# Mutating a nanobody against a Streptomyces DUF7848 protein

The starting design was a 121-residue nanobody modelled against a DUF7848 domain-containing protein from Streptomyces, whose sequence here may represent just one domain.

Target: MTVRAVLRHVRQVMRRHPSAETTATARCLDPDCRWTAAPTGNADVCTDMCIEHTGRTGHTTFLREFSEVAVVERVP

Starting nanobody: QVQLVESGGGLVQAGGSLRLSCAASGFIDDDSYMWWYRQAPGKEREWVAAISLASGKTWYADSVKGRFTISRDNAKNTVYLQMNSLKPEDTAVYYCNVVILDRSRRRNNYWGQGTQVTVSA

Structure prediction before any mutation:
């Protein structure tokens, strides 16, 4: 087993960076609707805003976008 | 088109309170939200709170929930952030923001210049 092959067998995982905020945004796709939710640090907040918009307007379809900073870490 | 001006920042000791204001000029649809963000030195800007201009419903980041209260005064076209039980980690420049989609569905972000909040131990 070469050194390179041993390094390829080291288990690694991707995790969200513990100090960086996730973001979630949304916009309504109903024709002529200009509703949007700006980036928040919590996807559940974004979801709740979309649901509130549906309750007020009857619009049901949204484009949502999610982002996060991630790190690759070795596991023991 | 839309201009936002934050005020009310300052130096306060831990456990203290501050009230920030965001005065808006120009037209903002009542189907919009007003947002507070903050940015500490060396960190990315993070969302803090939001209020619906249509319903008055509010949302908070977990880190400030129970300590901060967002509110509005429609007559003054102003949004407030009441910050209680302040901690040194709340030290940041605080920004208000509104996002409007234009007719081409492009996001137009309007930011204030920010107001500094410094919380000493």

The nanobody's CDR2 lay along a target helix bearing Val45, Asp48, Met49, Glu52 and Arg56. CDR1 and the neighboring framework covered the target loop around Trp35 to Thr40, while CDR3 reached the strand containing Arg27. Numbering is sequential along each chain.

All structures and outcomes here came from predictions, and no affinity was measured. Each mutant was built on, and compared with, the best design so far, called the template.

## 1. K57P

Lys57 in CDR2 formed a salt bridge with target Asp48. Replacing it with proline reduced predicted binding, and the model could not place the mutant reliably. Proline removes the charge and constrains the backbone, either of which could have been responsible.

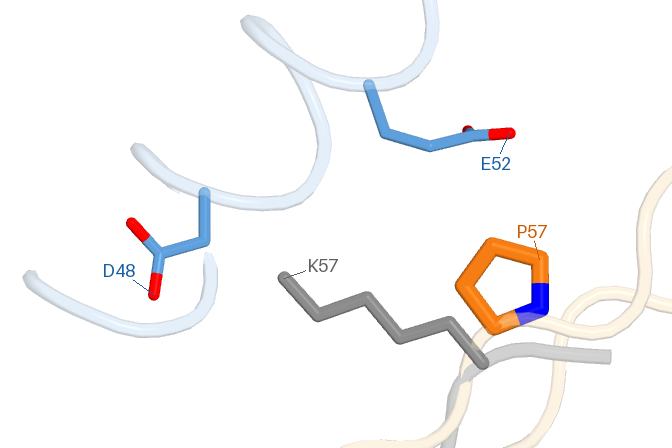
K57P near target Asp48 and Glu52, with the old side chain gray, the new one orange and target residues blue. Here and below, any dashes link polar atoms that lie close in one sampled model; the discussion ignores those that don't recur across predictions.

## 2. L101I

Leu101 in CDR3 rested against target Arg27, Arg34 and Thr36. With isoleucine, predicted binding was essentially unchanged, and the template stayed. Ile101 lost Arg27 but kept the other contacts, suggesting that a similarly sized aliphatic group was sufficient.

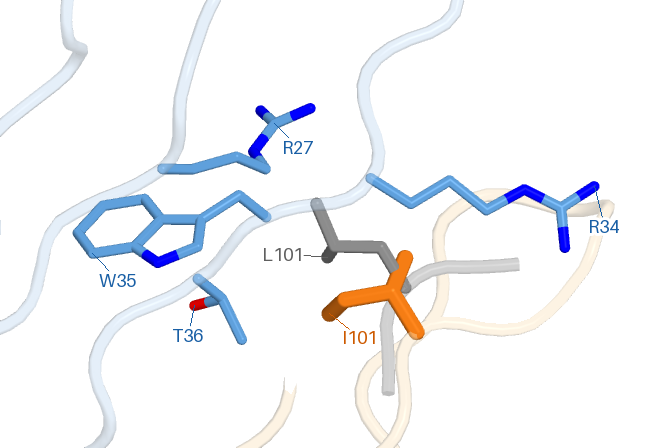
L101I with target Arg27, Arg34, Trp35 and Thr36.

## 3. A50R

Ala50 in CDR2 only grazed target Met49. The arginine mutant scored far below the template and had no dependable pose. A long, charged side chain probably could not fit beside this nonpolar part of the helix.

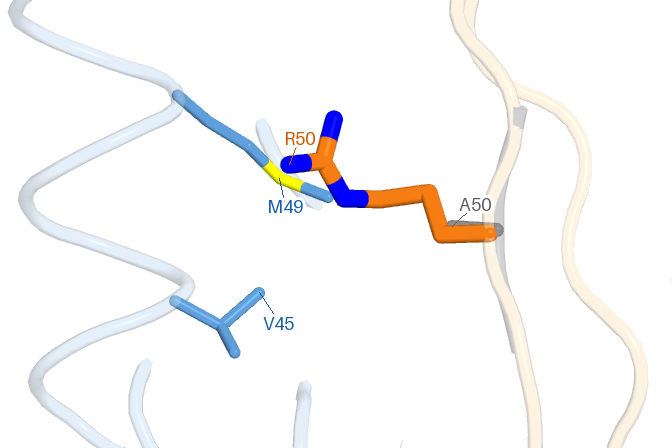
A50R laid onto the template's pose, with target Val45 and Met49.

## 4. S55T

Ser55 in CDR2 hydrogen-bonded to target Glu52. The calculation favored threonine, and this mutant became the template. Thr55 kept the bond and also leaned on target Arg56, so its extra methyl group may have improved the fit against the helix.

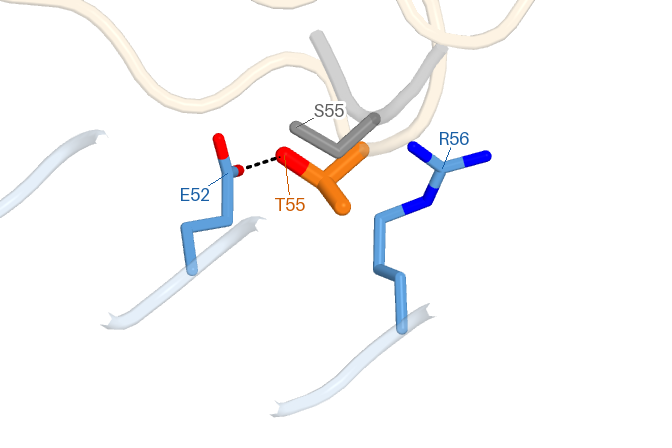
S55T beside target Glu52 and Arg56.

## 5. A54W and K57R

In CDR2, Ala54 touched target Arg56 and Lys57 paired with target Asp48. The double mutant was more likely to bind, by the model, and both mutations were carried forward. Trp54 lay against Arg56, while Arg57 preserved the salt bridge. An aromatic ring offers a broad face to arginine, and a guanidinium group pairs well with a carboxylate, but neither mutation was tested alone.

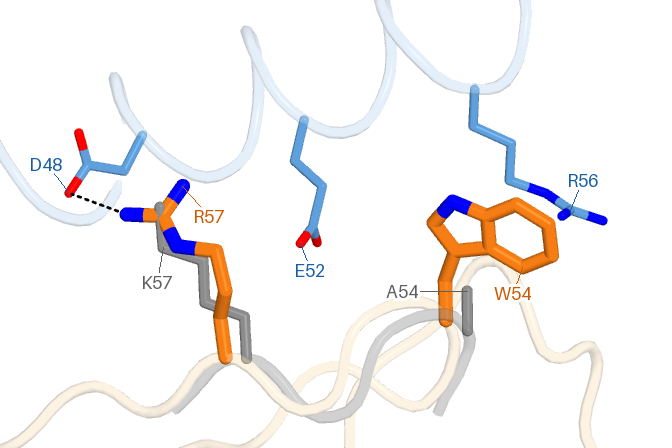
A54W and K57R with target Asp48, Glu52 and Arg56.

## 6. W35V

The nanobody's Trp35, in CDR1, contacted target Ala37, Ala38, Thr40 and Met49. Valine improved predicted binding and entered the template. Val35 merely brushed target Ala38, but nanobody Asp31 gained a backbone hydrogen bond to the target's Trp35, and nanobody Tyr33 reached target Ala37. Removing the bulky ring may have let CDR1 settle more comfortably, a reminder that a residue can touch many neighbors without being the best fit.

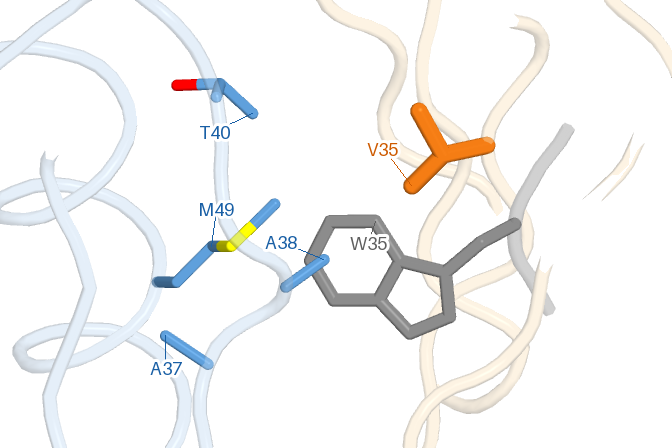
W35V with target Ala37, Ala38, Thr40 and Met49.

## 7. M34I, V99A and N109I

Val99 in CDR3 sat against target Thr36 and Pro39, whereas Met34 in CDR1 and Asn109 in CDR3 had no lasting target contact. This mutant scored above the template and replaced it. Ile34 stayed clear of the target, and Ala99 and Ile109 touched it only lightly. Elsewhere in CDR3, Leu101 regained target Arg27, and Arg107 picked up target Thr25 and Pro39. The loop may have seated better, though no single mutation could be credited.

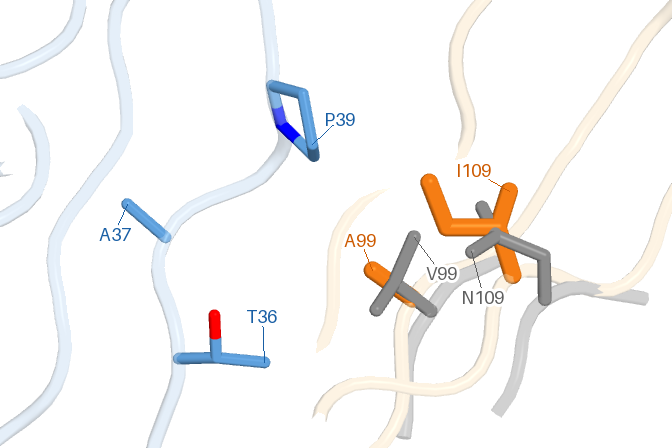
V99A and N109I near target Thr36, Ala37 and Pro39.

## 8. Y33V and D102P

Tyr33 in CDR1 nestled against target Trp35, Ala38 and Met49 and hydrogen-bonded to target Glu52. Asp102 in CDR3 made a backbone hydrogen bond to target Arg34. The pair of mutations was strongly disfavored by the calculation, leaving no trustworthy pose. Valine lacks tyrosine's reach and proline lacks a backbone NH, so both could have contributed.

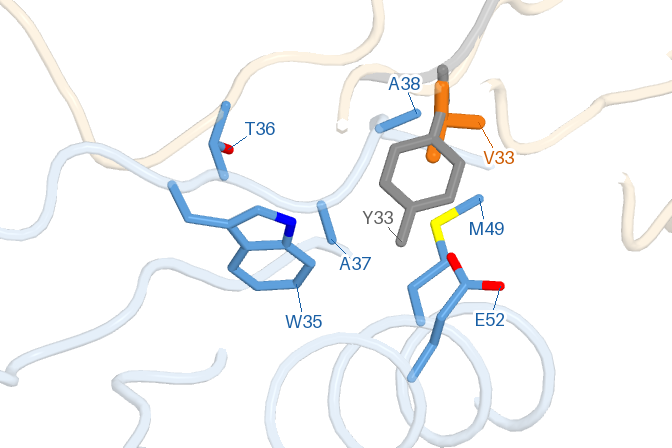
Y33V laid onto the template's pose, with target Trp35 to Ala38, Met49 and Glu52.

## 9. Y33K

Here the nanobody's Tyr33, spanning the target's loop and helix, was changed alone to lysine. Predicted binding fell sharply, and no convincing complex emerged. Lysine could in principle pair with target Glu52, but a flexible, charged chain probably could not replace the ring against target Trp35 and Met49.

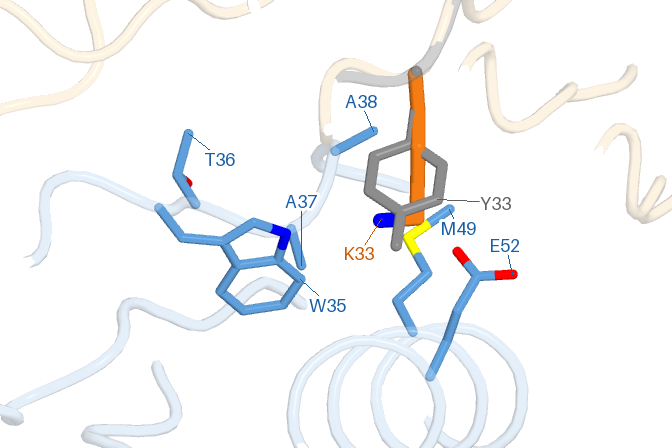
Y33K laid onto the template's pose, with target Trp35 to Ala38, Met49 and Glu52.

## 10. Y33N and R107E

Tyr33 was mutated together with CDR3's Arg107, which touched target Thr25 and Pro39, hydrogen-bonded to Thr36 and the Ala26 backbone, and formed a salt bridge with Glu65, despite lying near the target's positive Arg27. The mutant scored below the template. Asn33 retained only Met49, while Glu107 hydrogen-bonded to Thr25 and Thr36 but lost the salt bridge. Any relief of charge repulsion apparently failed to offset these combined losses.

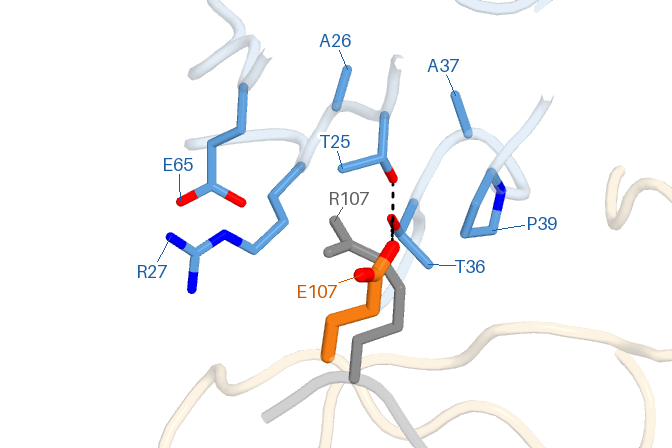
R107E with target Thr25 to Arg27, Thr36, Ala37, Pro39 and Glu65.

## 11. Y33I and W59S

This mutant changed Tyr33 along with CDR2's Trp59, which covered target Val45, Asp48 and Met49 and hydrogen-bonded to Asp48. By the model, it was much less likely to bind, and its placement was uncertain. Removing both rings presumably uncovered the helix around Met49, although Trp59's own share remained unknown.

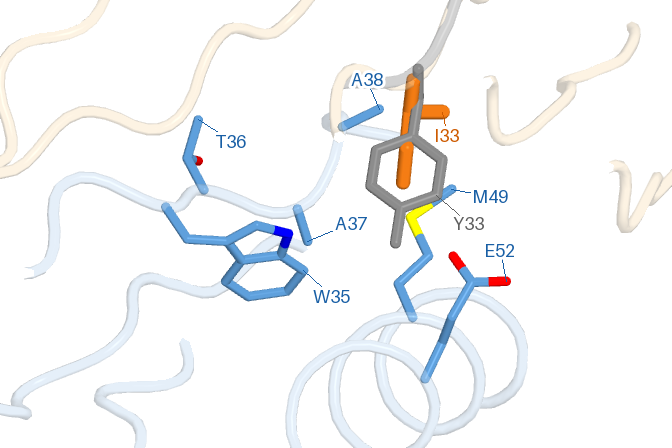
Y33I laid onto the template's pose, with target Trp35 to Ala38, Met49 and Glu52.

## 12. W54A, D102T and I109S

Trp54 in CDR2 lay against target Glu52 and Arg56. In CDR3, Asp102 bonded through its backbone to target Arg34, and Ile109 skimmed target Pro39. Together, the mutations reduced predicted binding. Thr102 kept the backbone bond, but Ala54 reached only Arg56, Ser109 lost contact, and nanobody Asp30 and Asp31 let go of Arg56. Thinner coverage of this end of the helix was one plausible cause.

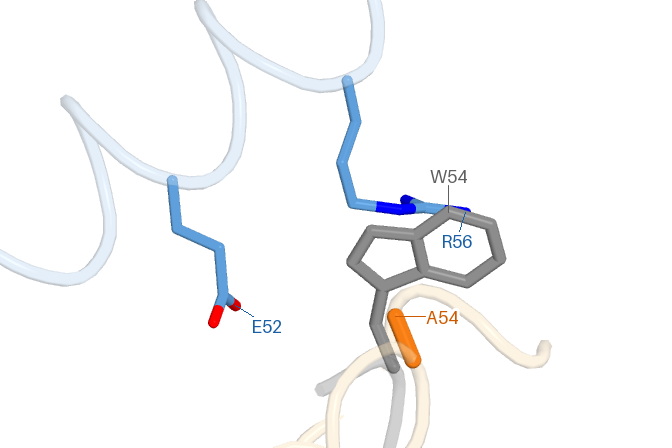
W54A beside target Glu52 and Arg56.

## 13. A50V, S52I and R57G

In CDR2, Ala50 lightly touched target Met49, Ser52 hydrogen-bonded to target Glu52, and Arg57 paired with target Asp48. The calculation heavily disfavored this mutant. It docked differently, with Val50 grazing target Ala38 and Thr40, Ile52 against target Thr40, Asn42 and Val45, and Gly57 out of contact. Adding bulk while removing partners for the helix's acidic residues probably undermined the original pose.

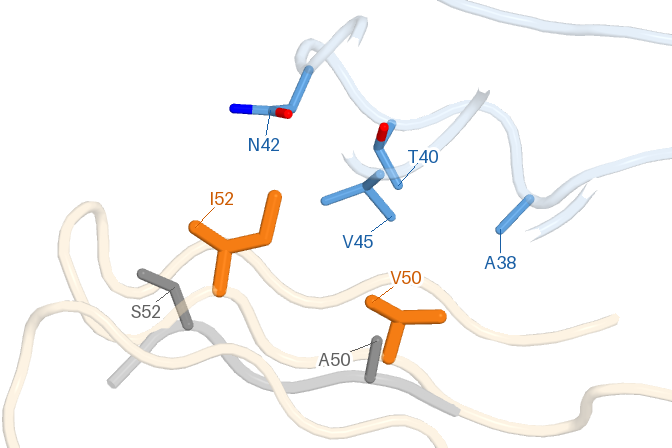
A50V and S52I, with the old binder laid onto the new pose near target Ala38, Thr40, Asn42 and Val45.

## 14. V35W and R105G

Val35 in CDR1 brushed target Ala38 and Pro39. Arg105 in CDR3 hydrogen-bonded to the backbone of target Cys28, Asp30 and Cys33, and through its own backbone to Arg27. The mutant scored well below the template. Gly105 kept only the Arg27 bond. The restored tryptophan recovered its old contacts, but nanobody Asp31 lost hold of target Trp35. The earlier single mutation suggested a cost for that ring, and losing arginine's grip on the target loop may have compounded it.

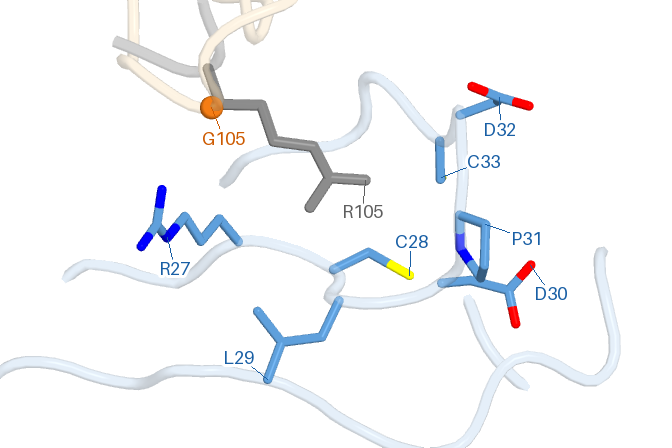
R105G with target residues Arg27 through Cys33.

## 15. D31V and L101F

Asp31 in CDR1 touched target Trp35 and Arg56, with a backbone hydrogen bond to the former. Leu101 in CDR3 contacted target Arg27, Arg34, Trp35 and Thr36. These mutations were expected to hurt binding. Val31 made no persistent contact, while Phe101 lost Thr36 and gained a backbone bond to Arg34 as nanobody Asp102 lost its own. Removing an acid near Arg56 may have mattered, but the larger ring could also have disturbed CDR3.

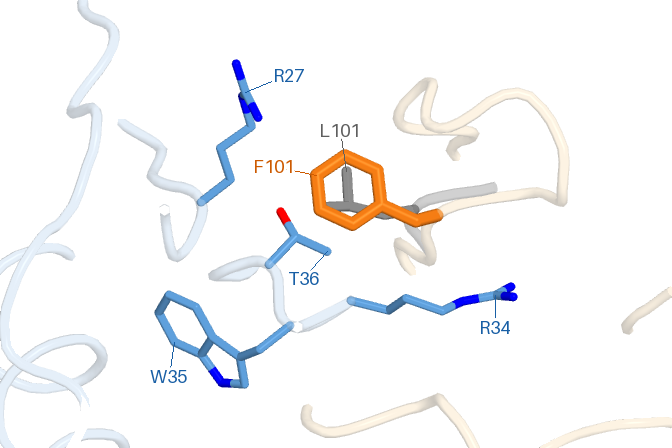
L101F with target Arg27, Arg34, Trp35 and Thr36.

## 16. T55V

Thr55 in CDR2 touched and hydrogen-bonded to target Glu52. The valine mutant scored about level with the template, which was retained. Val55 has a similar shape but no hydroxyl, and it only grazed Glu52. Threonine's advantage over serine therefore seemed to come from its branched shape, with the hydrogen bond dispensable.

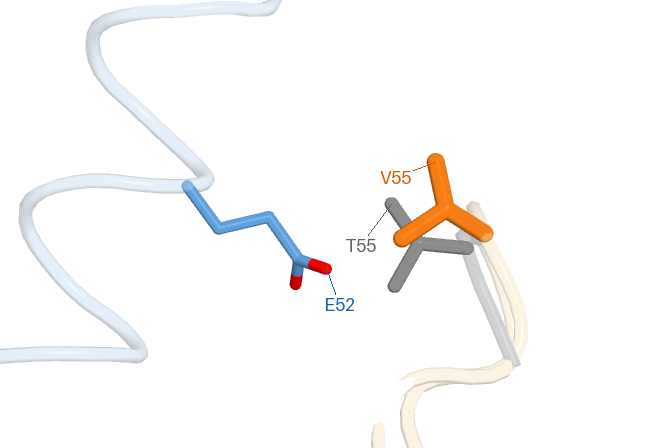
T55V beside target Glu52.

## 17. Y33T, V35S and L101I

In the nanobody, Tyr33 bridged the target's loop and helix, Val35 skimmed target Ala38 and Pro39, and Leu101 rested on target Arg27 and Arg34 to Thr36. Predicted binding declined with this combination. Thr33 and Ser35 hydrogen-bonded to the backbone of target Ala38 and Pro39, respectively, but Thr33 reached neither Trp35 nor Glu52. Ile101 also lost target Trp35. Since L101I had been neutral on an earlier template, the CDR1 mutations were the likelier cause.

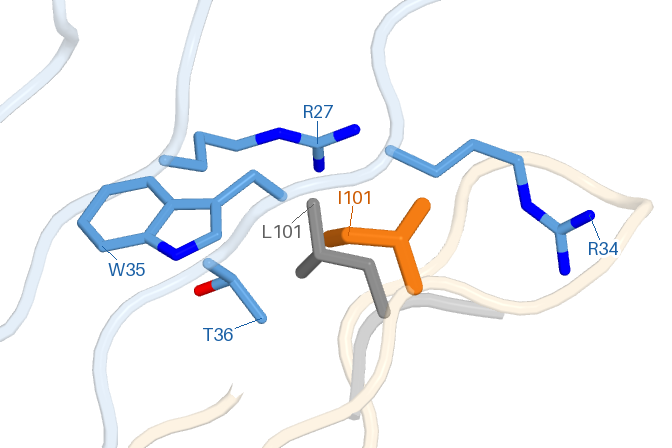
L101I with target Arg27, Arg34, Trp35 and Thr36.

## The final design

The best design was mutant 7, carrying M34I, W35V, A54W, S55T, K57R, V99A and N109I. It scored far above the starting nanobody, with a confidently predicted interface.

Final nanobody: QVQLVESGGGLVQAGGSLRLSCAASGFIDDDSYIVWYRQAPGKEREWVAAISLWTGRTWYADSVKGRFTISRDNAKNTVYLQMNSLKPEDTAVYYCNVAILDRSRRRNIYWGQGTQVTVSA

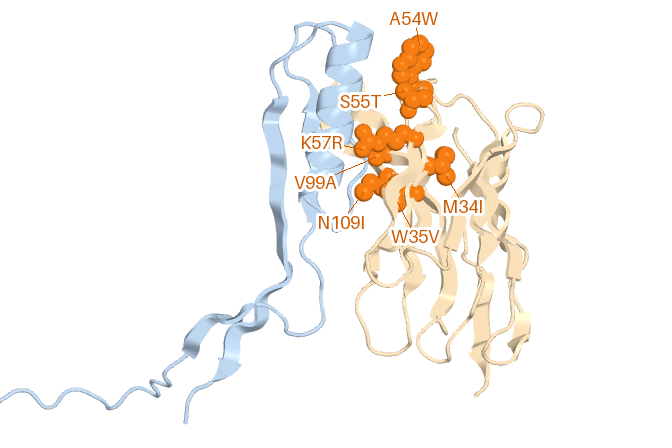
The final complex, with the target pale blue, the nanobody pale orange and side chains that differ from the start as orange spheres.

## What the target wants from a binder

The predictions favored tyrosine at nanobody position 33, joining target Trp35 and Met49 with its ring and reaching Glu52 with its hydroxyl. Every mutant lacking it scored lower, although only lysine was tested alone. Nearby, valine was preferred to tryptophan at 35, and arginine in place of Ala50 was strongly disfavored.

Along the target helix, the favored design placed Trp59 over Val45 and Met49, Arg57 opposite Asp48, Ser52 at Glu52, and Trp54, Asp30 and Asp31 around Arg56. Position 55 suited a small branched residue, polar or not. In CDR3, leucine or isoleucine served at 101, while Arg105 held the target's backbone and Arg107 paired with target Glu65. Much of this support came from combined mutations, so individual contributions were uncertain.

Overall, the calculations favored aromatic cover for the helix, polar partners for its charges and small residues at 35 and 50. They argued against proline at 57 and against combinations that stripped away the interface's rings or arginines.